# Shaping a nanobody against a PqqD family peptide chaperone

The starting design is a nanobody (VHH) of 116 residues, set against the HPr-rel-A system PqqD family peptide chaperone from Betaproteobacteria. The target sequence may represent only one domain.

Target: MPIPPDLMPRRAADLEIRDVPEGFVVYDPARDRLHVLNGSATFVLECCDGATRVDELPALLAAAFRLDANPVAEVDACLERLMTEGLLVDAGASART

Starting nanobody: EVKLVESGGGLVQPGGSLRLSCAASGSIFSFYIMGWYRQTPGKQRDLVADISRSGGTLYGDSVKGRFTISRDNTKNTVYLQMNSLKPEDTAVYYCYGDVDFWDSYWGQGTQVTVSS

Structure prediction before any mutation:
Amino acid sequence: MPIPPDLMPRRAADLEIRDVPEGFVVYDPARDRLHVLNGSATFVLECCDGATRVDELPALLAAAFRLDANPVAEVDACLERLMTEGLLVDAGASART
Amino acid sequence: EVKLVESGGGLVQPGGSLRLSCAASGSIFSFYIMGWYRQTPGKQRDLVADISRSGGTLYGDSVKGRFTISRDNTKNTVYLQMNSLKPEDTAVYYCYGDVDFWDSYWGQGTQVTVSS
């Protein structure tokens, strides 16, 4: 299922996040689940503030991880995983300009 | 099964040098990031260095100018040249690789000891 390029995802409400050197440890009380994110998944979660478009993320990741090409497919897969796990939500349903 | 295997650790005197290697084996995709963390007992892991498949490097502040990271993408191997070693560089050094912005792999660690 393709993610719309103009979607502006945001973190699910009420996540409990701990910042450790390897990335975030995220407790999701709504699902009673604990997630351990690596550095790149952590960065994707941090960028998704409800005001950043999906199509902006590949360039942000390329800069942060010093890549010479935008990692479009990898970002899309990471976003799909974060949404499937319930850590990101569609801000289009909850966003207000 | 992807495995990361470190080599090159050991005992060295202050001011000496070591070269660490880490090779990925198994069914291997290109790693976006390969790198090294280190850990002393009772402390959190610290980033030592990492390198993207495009060659972009990042170093921890305590090792800049003394350590050099490099990689050979055709072998999925990362190297750490450690020069001007100090006792505070003593740690277990762990290789890691980030494959697909979700899955990461870690080596078993190799001991580096800097002692007179």
């Amino acid at each position: 299922m393709p993610i719309p390029p103009d979607l502006m995802p945001r973190r699910a409400a009420d996540l409990e996040i701990r910042d450790v050197p390897e990335g975030f440890v995220v407790y999701d009380p709504a699902r009673d689940r604990l997630h351990v994110l690596n550095g790149s998944a952590t960065f994707v979660l941090e960028c998704c503030d409800g005001a950043t478009r999906v199509d902006e993320l590949p360039a942000l990741l390329a800069a942060a991880f010093r890549l010479d090409a935008n990692p479009v497919a990898e970002v899309d897969a990471c976003l799909e995983r974060l949404m499937t796990e319930g850590l990101l939500v569609d801000a289009g349903a909850s966003a207000r300009t | 099964e992807v495995k990361l295997v470190e080599s090159g650790g050991g005992l060295v005197q202050p001011g000496g040098s070591l070269r660490l290697s880490c090779a990925a084996s198994g069914s291997i995709f290109s790693f976006y990031i390969m790198g090294w963390y280190r850990q002393t007992p009772g402390k959190q892991r610290d980033l030592v260095a990492d390198i993207s498949r495009s060659g972009g490097t990042l170093y921890g502040d305590s090792v800049k100018g003394r350590f050099t990271i490099s990689r050979d993408n055709t072998k999925n191997t990362v190297y750490l040249q450690m020069n001007s070693l100090k006792p505070e560089d003593t740690a277990v050094y762990y290789c890691y690789g980030d494959v697909d912005f979700w899955d990461s792999y870690w080596g078993q660690g190799t001991q580096v000891t800097v002692s007179s």

Numbering runs sequentially along each chain, without an antibody scheme. All structures and outcomes here are computed, and none is measured.

The nanobody's CDR3 lays Phe101 and Trp102 against a largely helical face of the target. CDR2 meets the target loop from Arg66 to Asp68, CDR1 touches target Phe65, Leu67 and Glu74, and the framework reaches target Pro21 and Glu22. Each trial changes the reference, the highest-ranking design up to that point, and is compared with it.

## Trial 1: Gly56 to alanine

Alanine goes in place of Gly56 in CDR2, whose backbone hydrogen-bonds to target Arg66. The change is predicted to be very damaging, and the model finds no dependable placement for the nanobody. This turn may need a backbone shape that only glycine adopts easily.

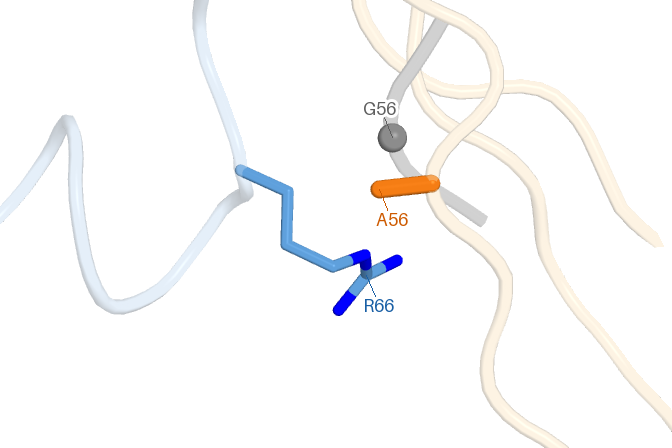
Alanine in place of Gly56 near target Arg66, with the old side chain gray, the new one orange and target residues blue. Here and below, any dashes link polar atoms that lie close in one sampled model; the description keeps to bonds found in a majority of the models.

## Trial 2: Tyr32 to phenylalanine

Tyr32 in CDR1 touches target Leu67 and Glu74 and hydrogen-bonds to the latter. With phenylalanine in its place, the design ranks about level, and the reference stays. The ring keeps Leu67 but loses Glu74, and nanobody Arg45 loses its salt bridge to target Glu22. The hydroxyl appears dispensable.

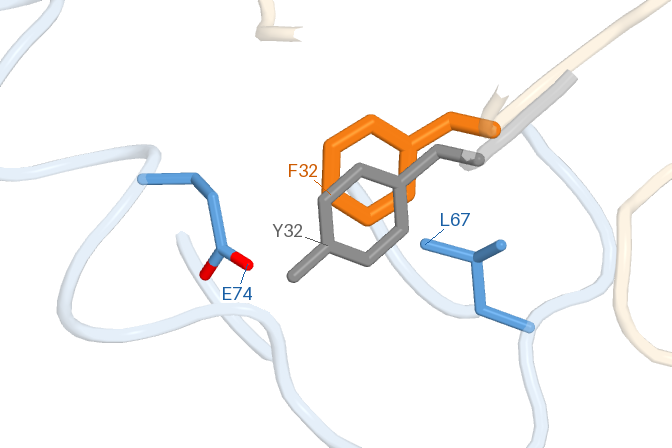
Phenylalanine in place of Tyr32, with target Leu67 and Glu74.

## Trial 3: Phe101 to isoleucine

Phe101 in CDR3 nestles among target Ser40, Leu61, Pro71, Glu74, Val75 and Cys78. Isoleucine in its place makes the design less likely to bind, by the model. It gains target Ala41 and a backbone hydrogen bond to Asn38 but misses Pro71 and Val75, and the Arg45 salt bridge also goes. A shorter, branched side chain probably fills this pocket less well.

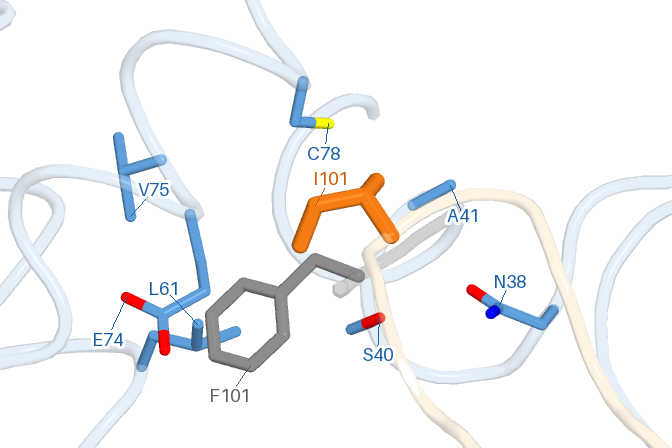
Isoleucine in place of Phe101, with target Asn38, Ser40, Ala41, Leu61, Glu74, Val75 and Cys78.

## Trial 4: Val99 to proline

Proline goes in place of Val99, a CDR3 residue with no consistent target contact. The design ranks higher and becomes the reference.

Proline makes no lasting contact either, but nanobody Asp98 now meets target Asn38, and Arg45 trades its salt bridge for contact and a hydrogen bond with target Pro21. Nanobody Gln44 leaves that proline, and Trp102 leaves target Ala41. Proline restricts the backbone, so it may hold CDR3 in a useful shape.

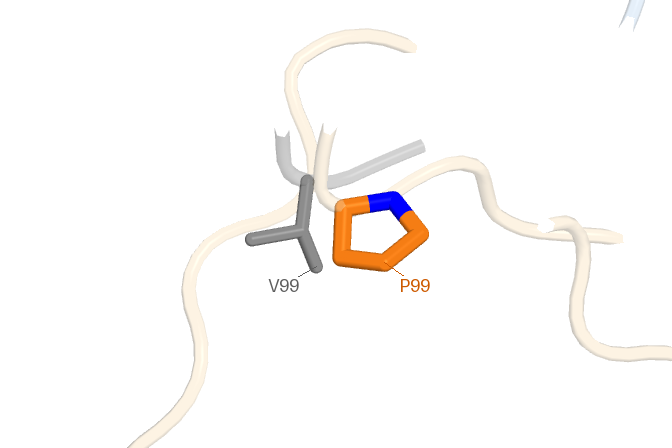
Proline in place of Val99, with no target residue near enough to draw.

## Trial 5: Leu58 to serine

Leu58 in CDR2 lies against target Arg66. Serine in its place is predicted to be damaging. It only grazes the arginine, and nanobody Gly56 loses its hydrogen bond there. Tyr32 also leaves target Phe65, although Trp102 gains target Glu85. Leucine probably supports the arginine's long aliphatic stem in a way serine cannot.

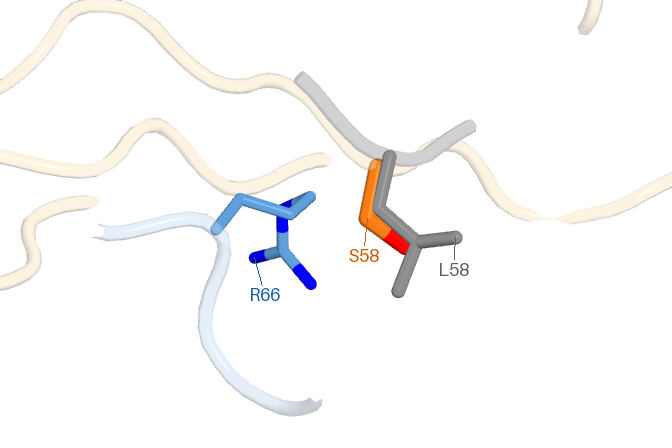
Serine in place of Leu58, with target Arg66.

## Trial 6: Tyr32 to phenylalanine, alongside Pro99

In the current reference, Tyr32 hydrogen-bonds to target Ser40 and touches Ser40, Phe65 and Leu67. Phenylalanine in its place is predicted to be tolerated, with no clear gain, so tyrosine stays. The ring now rests against target Glu74. Such different contacts at a similar rank suggest that no particular partner is essential here.

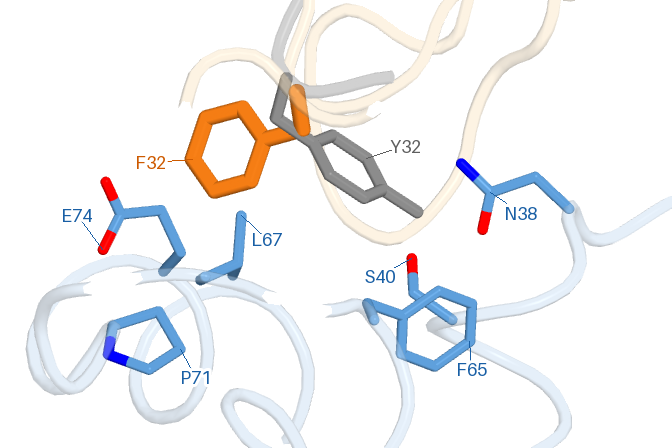
Phenylalanine in place of Tyr32, with target Asn38, Ser40, Phe65, Leu67, Pro71 and Glu74.

## Trial 7: Asp50 to tyrosine

Tyrosine goes in place of Asp50, the CDR2 residue that forms a salt bridge with target Arg66. By the model, binding becomes much less likely. The new ring finds no regular partner, and nanobody Tyr32 shifts from target Ser40 and Phe65 to Pro71 and Glu74. A new hydrogen bond from Asp98 to target Asn38 apparently cannot offset the lost charge pairing.

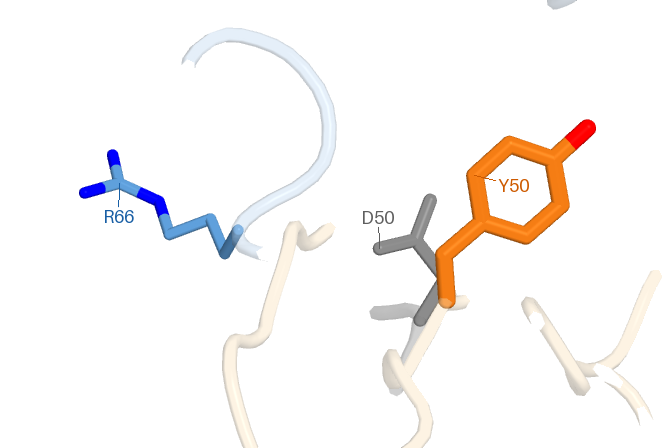
Tyrosine in place of Asp50, with target Arg66.

## Trial 8: Trp102 to asparagine

Trp102 in CDR3 covers target Leu37, Arg81 and Leu82, while its backbone hydrogen-bonds to Asn38. With asparagine in its place, the design ranks far lower and has no reliable modelled position. Asparagine could offer the same backbone bonds, so the loss probably comes from removing the broad, nonpolar indole surface.

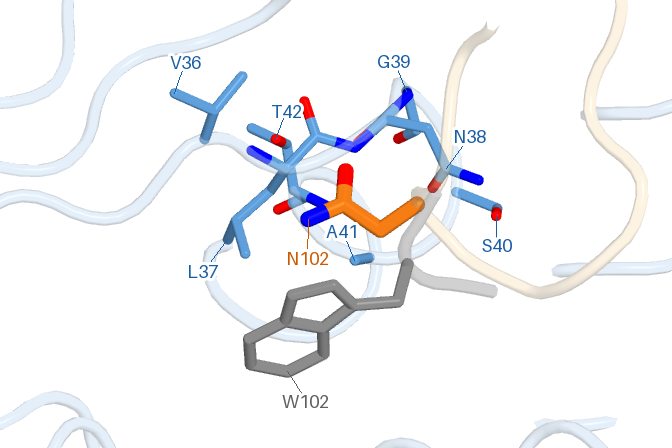
Asparagine in place of Trp102, overlaid on the reference pose, with target Val36 through Thr42.

## Trial 9: Ser104 to aspartate

Aspartate goes in place of Ser104, which only brushes target Asn38 from CDR3. The prediction is a very damaging change, leaving the complex uncertain. So light a contact does not explain this, though a small serine may help the loop keep its shape.

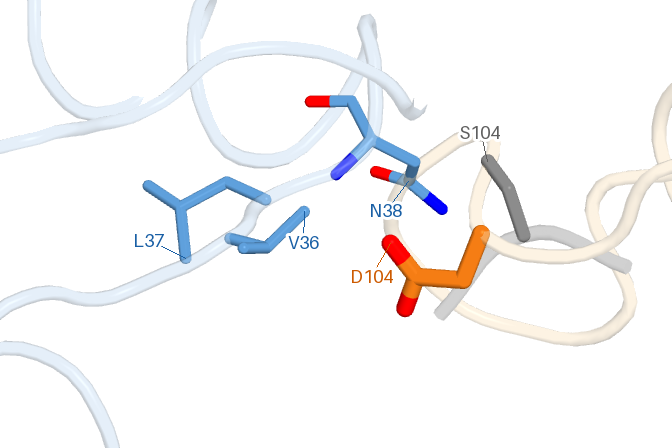
Aspartate in place of Ser104, overlaid on the reference pose, with target Val36, Leu37 and Asn38.

## Trial 10: Ser104 to isoleucine

The same Ser104, at the edge of target Asn38, now gives way to isoleucine. This design also ranks far lower, with no trustworthy arrangement. Since charged and nonpolar replacements both fail, limited room or loop geometry is a likelier cause than charge alone.

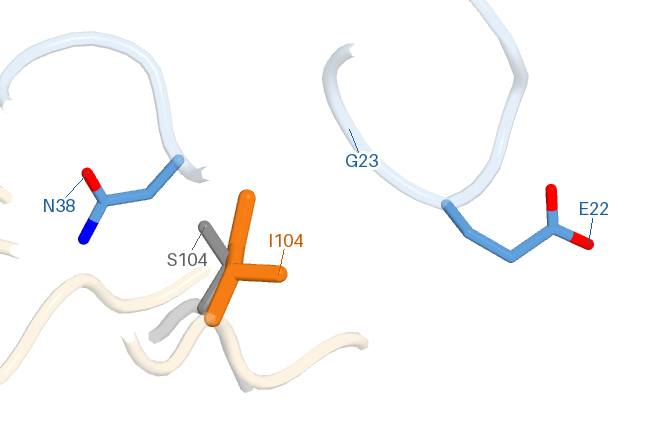
Isoleucine in place of Ser104, with target Glu22, Gly23 and Asn38.

## Trial 11: Ser52 to arginine

Ser52 in CDR2 hydrogen-bonds to the backbone of target Arg66. Arginine in its place leaves the design much less likely to bind, by the model. It bonds to the backbone of target Phe65 instead, while nanobody Asp50 loses its salt bridge and Tyr32 leaves target Ser40 and Phe65. A long, positive side chain probably crowds Arg66 and may repel it.

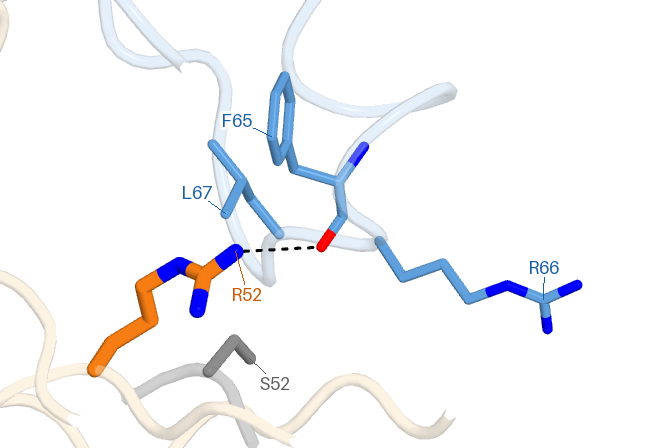
Arginine in place of Ser52, with target Phe65, Arg66 and Leu67.

## Trial 12: Gly56 to threonine

Threonine goes in place of Gly56, whose backbone still bonds to target Arg66. The design ranks far lower. Threonine touches the arginine without that bond. Nanobody Arg53 loses a salt bridge to target Glu74, Ser54 leaves target Leu67, and Arg45 loses its bond to target Pro21. As with alanine, a side chain may distort the turn.

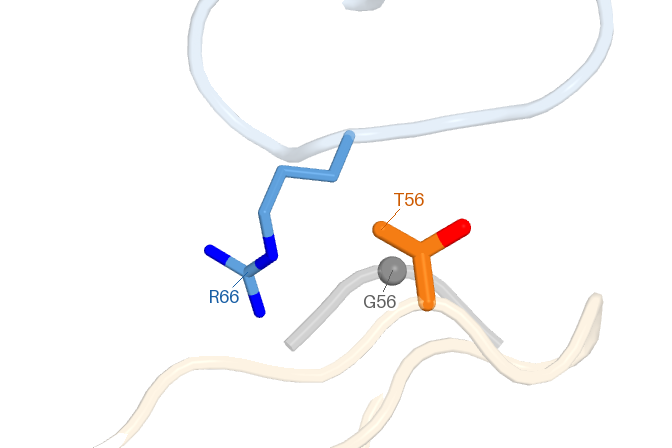
Threonine in place of Gly56, with target Arg66.

## Trial 13: Ser54 to phenylalanine

Ser54 in CDR2 touches target Leu67 and Asp68, hydrogen-bonding to the aspartate's backbone and side chain. Phenylalanine in its place is predicted to be severely damaging, and no convincing complex emerges. The ring has no hydroxyl to offer and is probably too bulky for this close, polar fit.

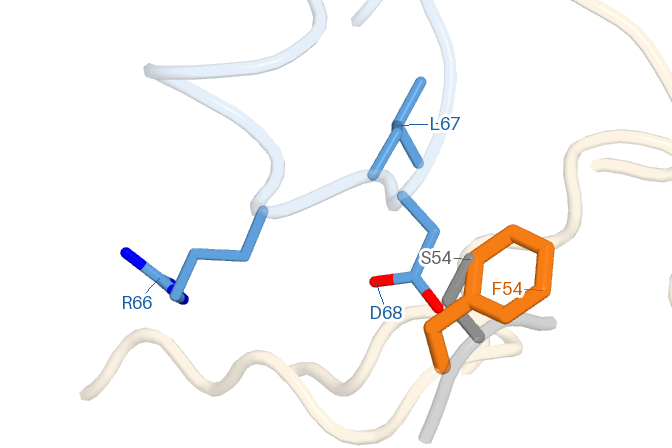
Phenylalanine in place of Ser54, with target Arg66, Leu67 and Asp68.

## Trial 14: Tyr32 to leucine

Leucine goes in place of Tyr32, which bonds to target Ser40 and lies against Phe65 and Leu67. The rank falls a long way, and the nanobody's position becomes uncertain. Because phenylalanine is tolerated, the flat aromatic ring seems to be what matters.

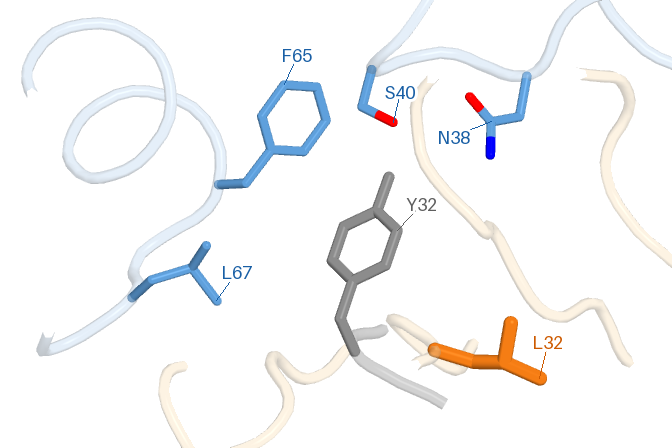
Leucine in place of Tyr32, overlaid on the reference pose, with target Asn38, Ser40, Phe65 and Leu67.

## Trial 15: Phe101 to tyrosine

Tyrosine in place of Phe101 adds a hydroxyl to the ring held by target Leu61, Pro71, Val75 and their neighbours. By the model, this design is far less likely to bind and cannot be placed reliably. The mostly nonpolar pocket may have neither room nor a partner for the hydroxyl.

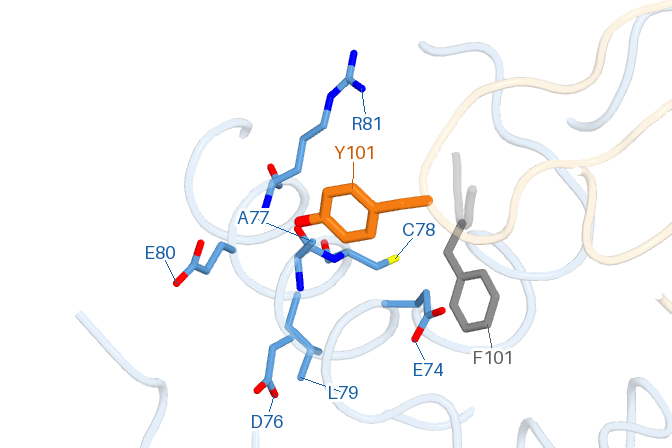
Tyrosine in place of Phe101, overlaid on the reference pose, with target Glu74 and Asp76 through Arg81.

## Trial 16: Phe29 to serine

Serine goes in place of Phe29, a CDR1 residue without sustained target contact. The change is predicted to be advantageous, and this design becomes the reference, keeping Pro99.

Serine also stays off the target. In the framework, nanobody Tyr37 now touches target Pro21 and Glu22 and hydrogen-bonds to the Pro21 backbone, while Arg45 leaves that proline. Removing the bulky ring may let the nanobody settle differently, but the contacts do not show how.

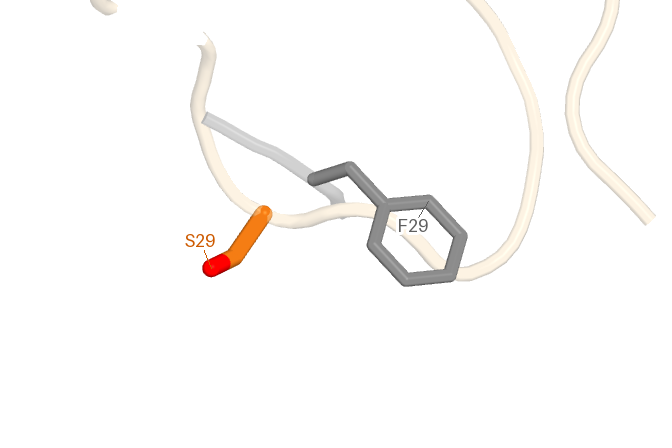
Serine in place of Phe29, with no target residue near enough to draw.

## Trial 17: Phe101 to glycine

Phe101 still occupies the pocket around target Leu61, Val75 and Cys78. With glycine in its place, the design ranks far lower and lacks a credible modelled complex. Glycine would leave the pocket empty and loosen the loop. Together with isoleucine and tyrosine, it suggests a close match to phenylalanine.

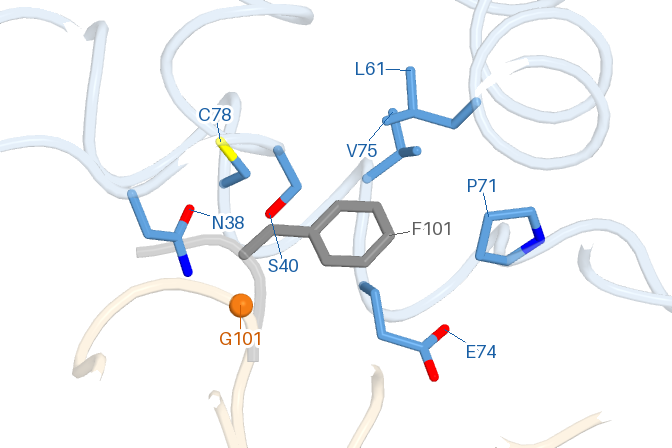
Glycine in place of Phe101, overlaid on the reference pose, with target Asn38, Ser40, Leu61, Pro71, Glu74, Val75 and Cys78.

## Trial 18: Ile51 to valine

Valine goes in place of Ile51, a CDR2 residue that just skims target Arg66. The change is predicted to be tolerated, with rank essentially unchanged, and is not kept. Valine makes no persistent target contact, so the original light touch probably contributes little.

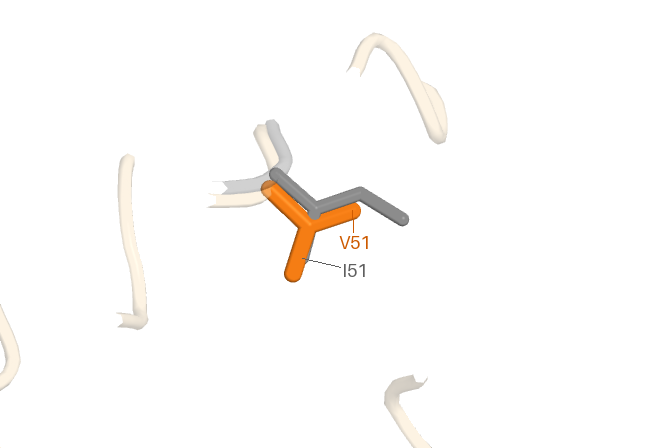
Valine in place of Ile51, with no target residue near enough to draw.

## Trial 19: Gly56 to glutamine

Gly56 now has only faint contact with target Arg66. Glutamine in its place is predicted to be highly damaging. It touches the arginine, and nanobody Ser52 and Ser54 gain contacts there too. However, Ser54 loses target Leu67 and its bond to the Asp68 backbone, and Tyr37 leaves target Glu22. With alanine and threonine also failing, glycine's backbone freedom seems more important than its direct contact.

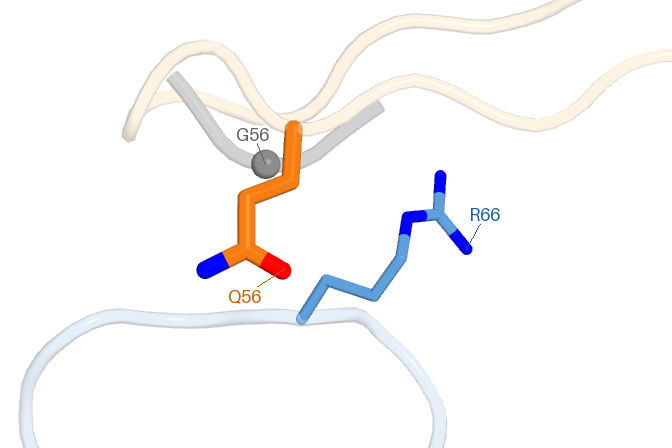
Glutamine in place of Gly56, with target Arg66.

## The resulting design

The best design comes from trial 16 and carries proline in place of Val99 and serine in place of Phe29. It ranks far higher than the start, with a confidently predicted interface, although neither changed residue consistently touches the target.

Final nanobody: EVKLVESGGGLVQPGGSLRLSCAASGSISSFYIMGWYRQTPGKQRDLVADISRSGGTLYGDSVKGRFTISRDNTKNTVYLQMNSLKPEDTAVYYCYGDPDFWDSYWGQGTQVTVSS

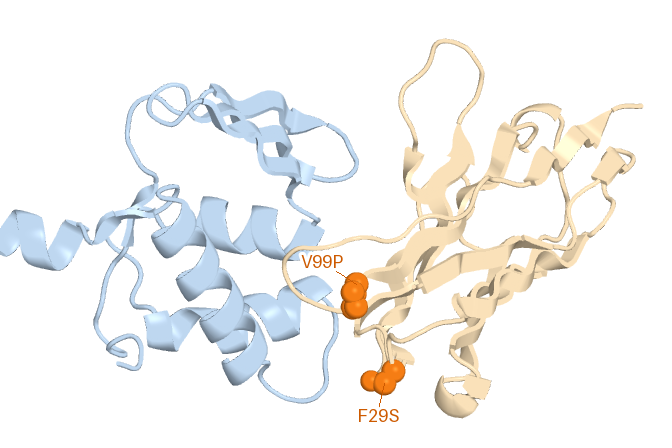
The final complex, with the target pale blue, the nanobody pale orange and the side chains that differ from the start as orange spheres.

## What this target wants

The predictions favor two aromatic anchors in CDR3: Phe101 in the pocket around target Leu61, Pro71, Val75 and Cys78, and Trp102 over target Leu37, Arg81 and Leu82. The loop's backbone hydrogen-bonds to target Asn38, with proline favored at nanobody position 99 and serine at 104.

Around target Arg66 to Asp68, they favor a negative Asp50, small hydroxyl-bearing serines at 52 and 54, a nonpolar Leu58 and glycine at 56. In CDR1, position 32 suits either tyrosine or phenylalanine, and serine is preferred to phenylalanine at 29. Nanobody Arg53 pairs with target Glu74, and framework Tyr37, Gln44, Arg45 and Trp106 cover target Pro21 and Glu22, though no trial tests these positions directly.

The predictions argue against shrinking either anchor, adding a hydroxyl to Phe101, removing the charge at 50 or the ring at 32, and enlarging positions 52, 54, 56 or 104. They favor preserving this close fit and seeking gains at nearby loop positions that may influence it indirectly.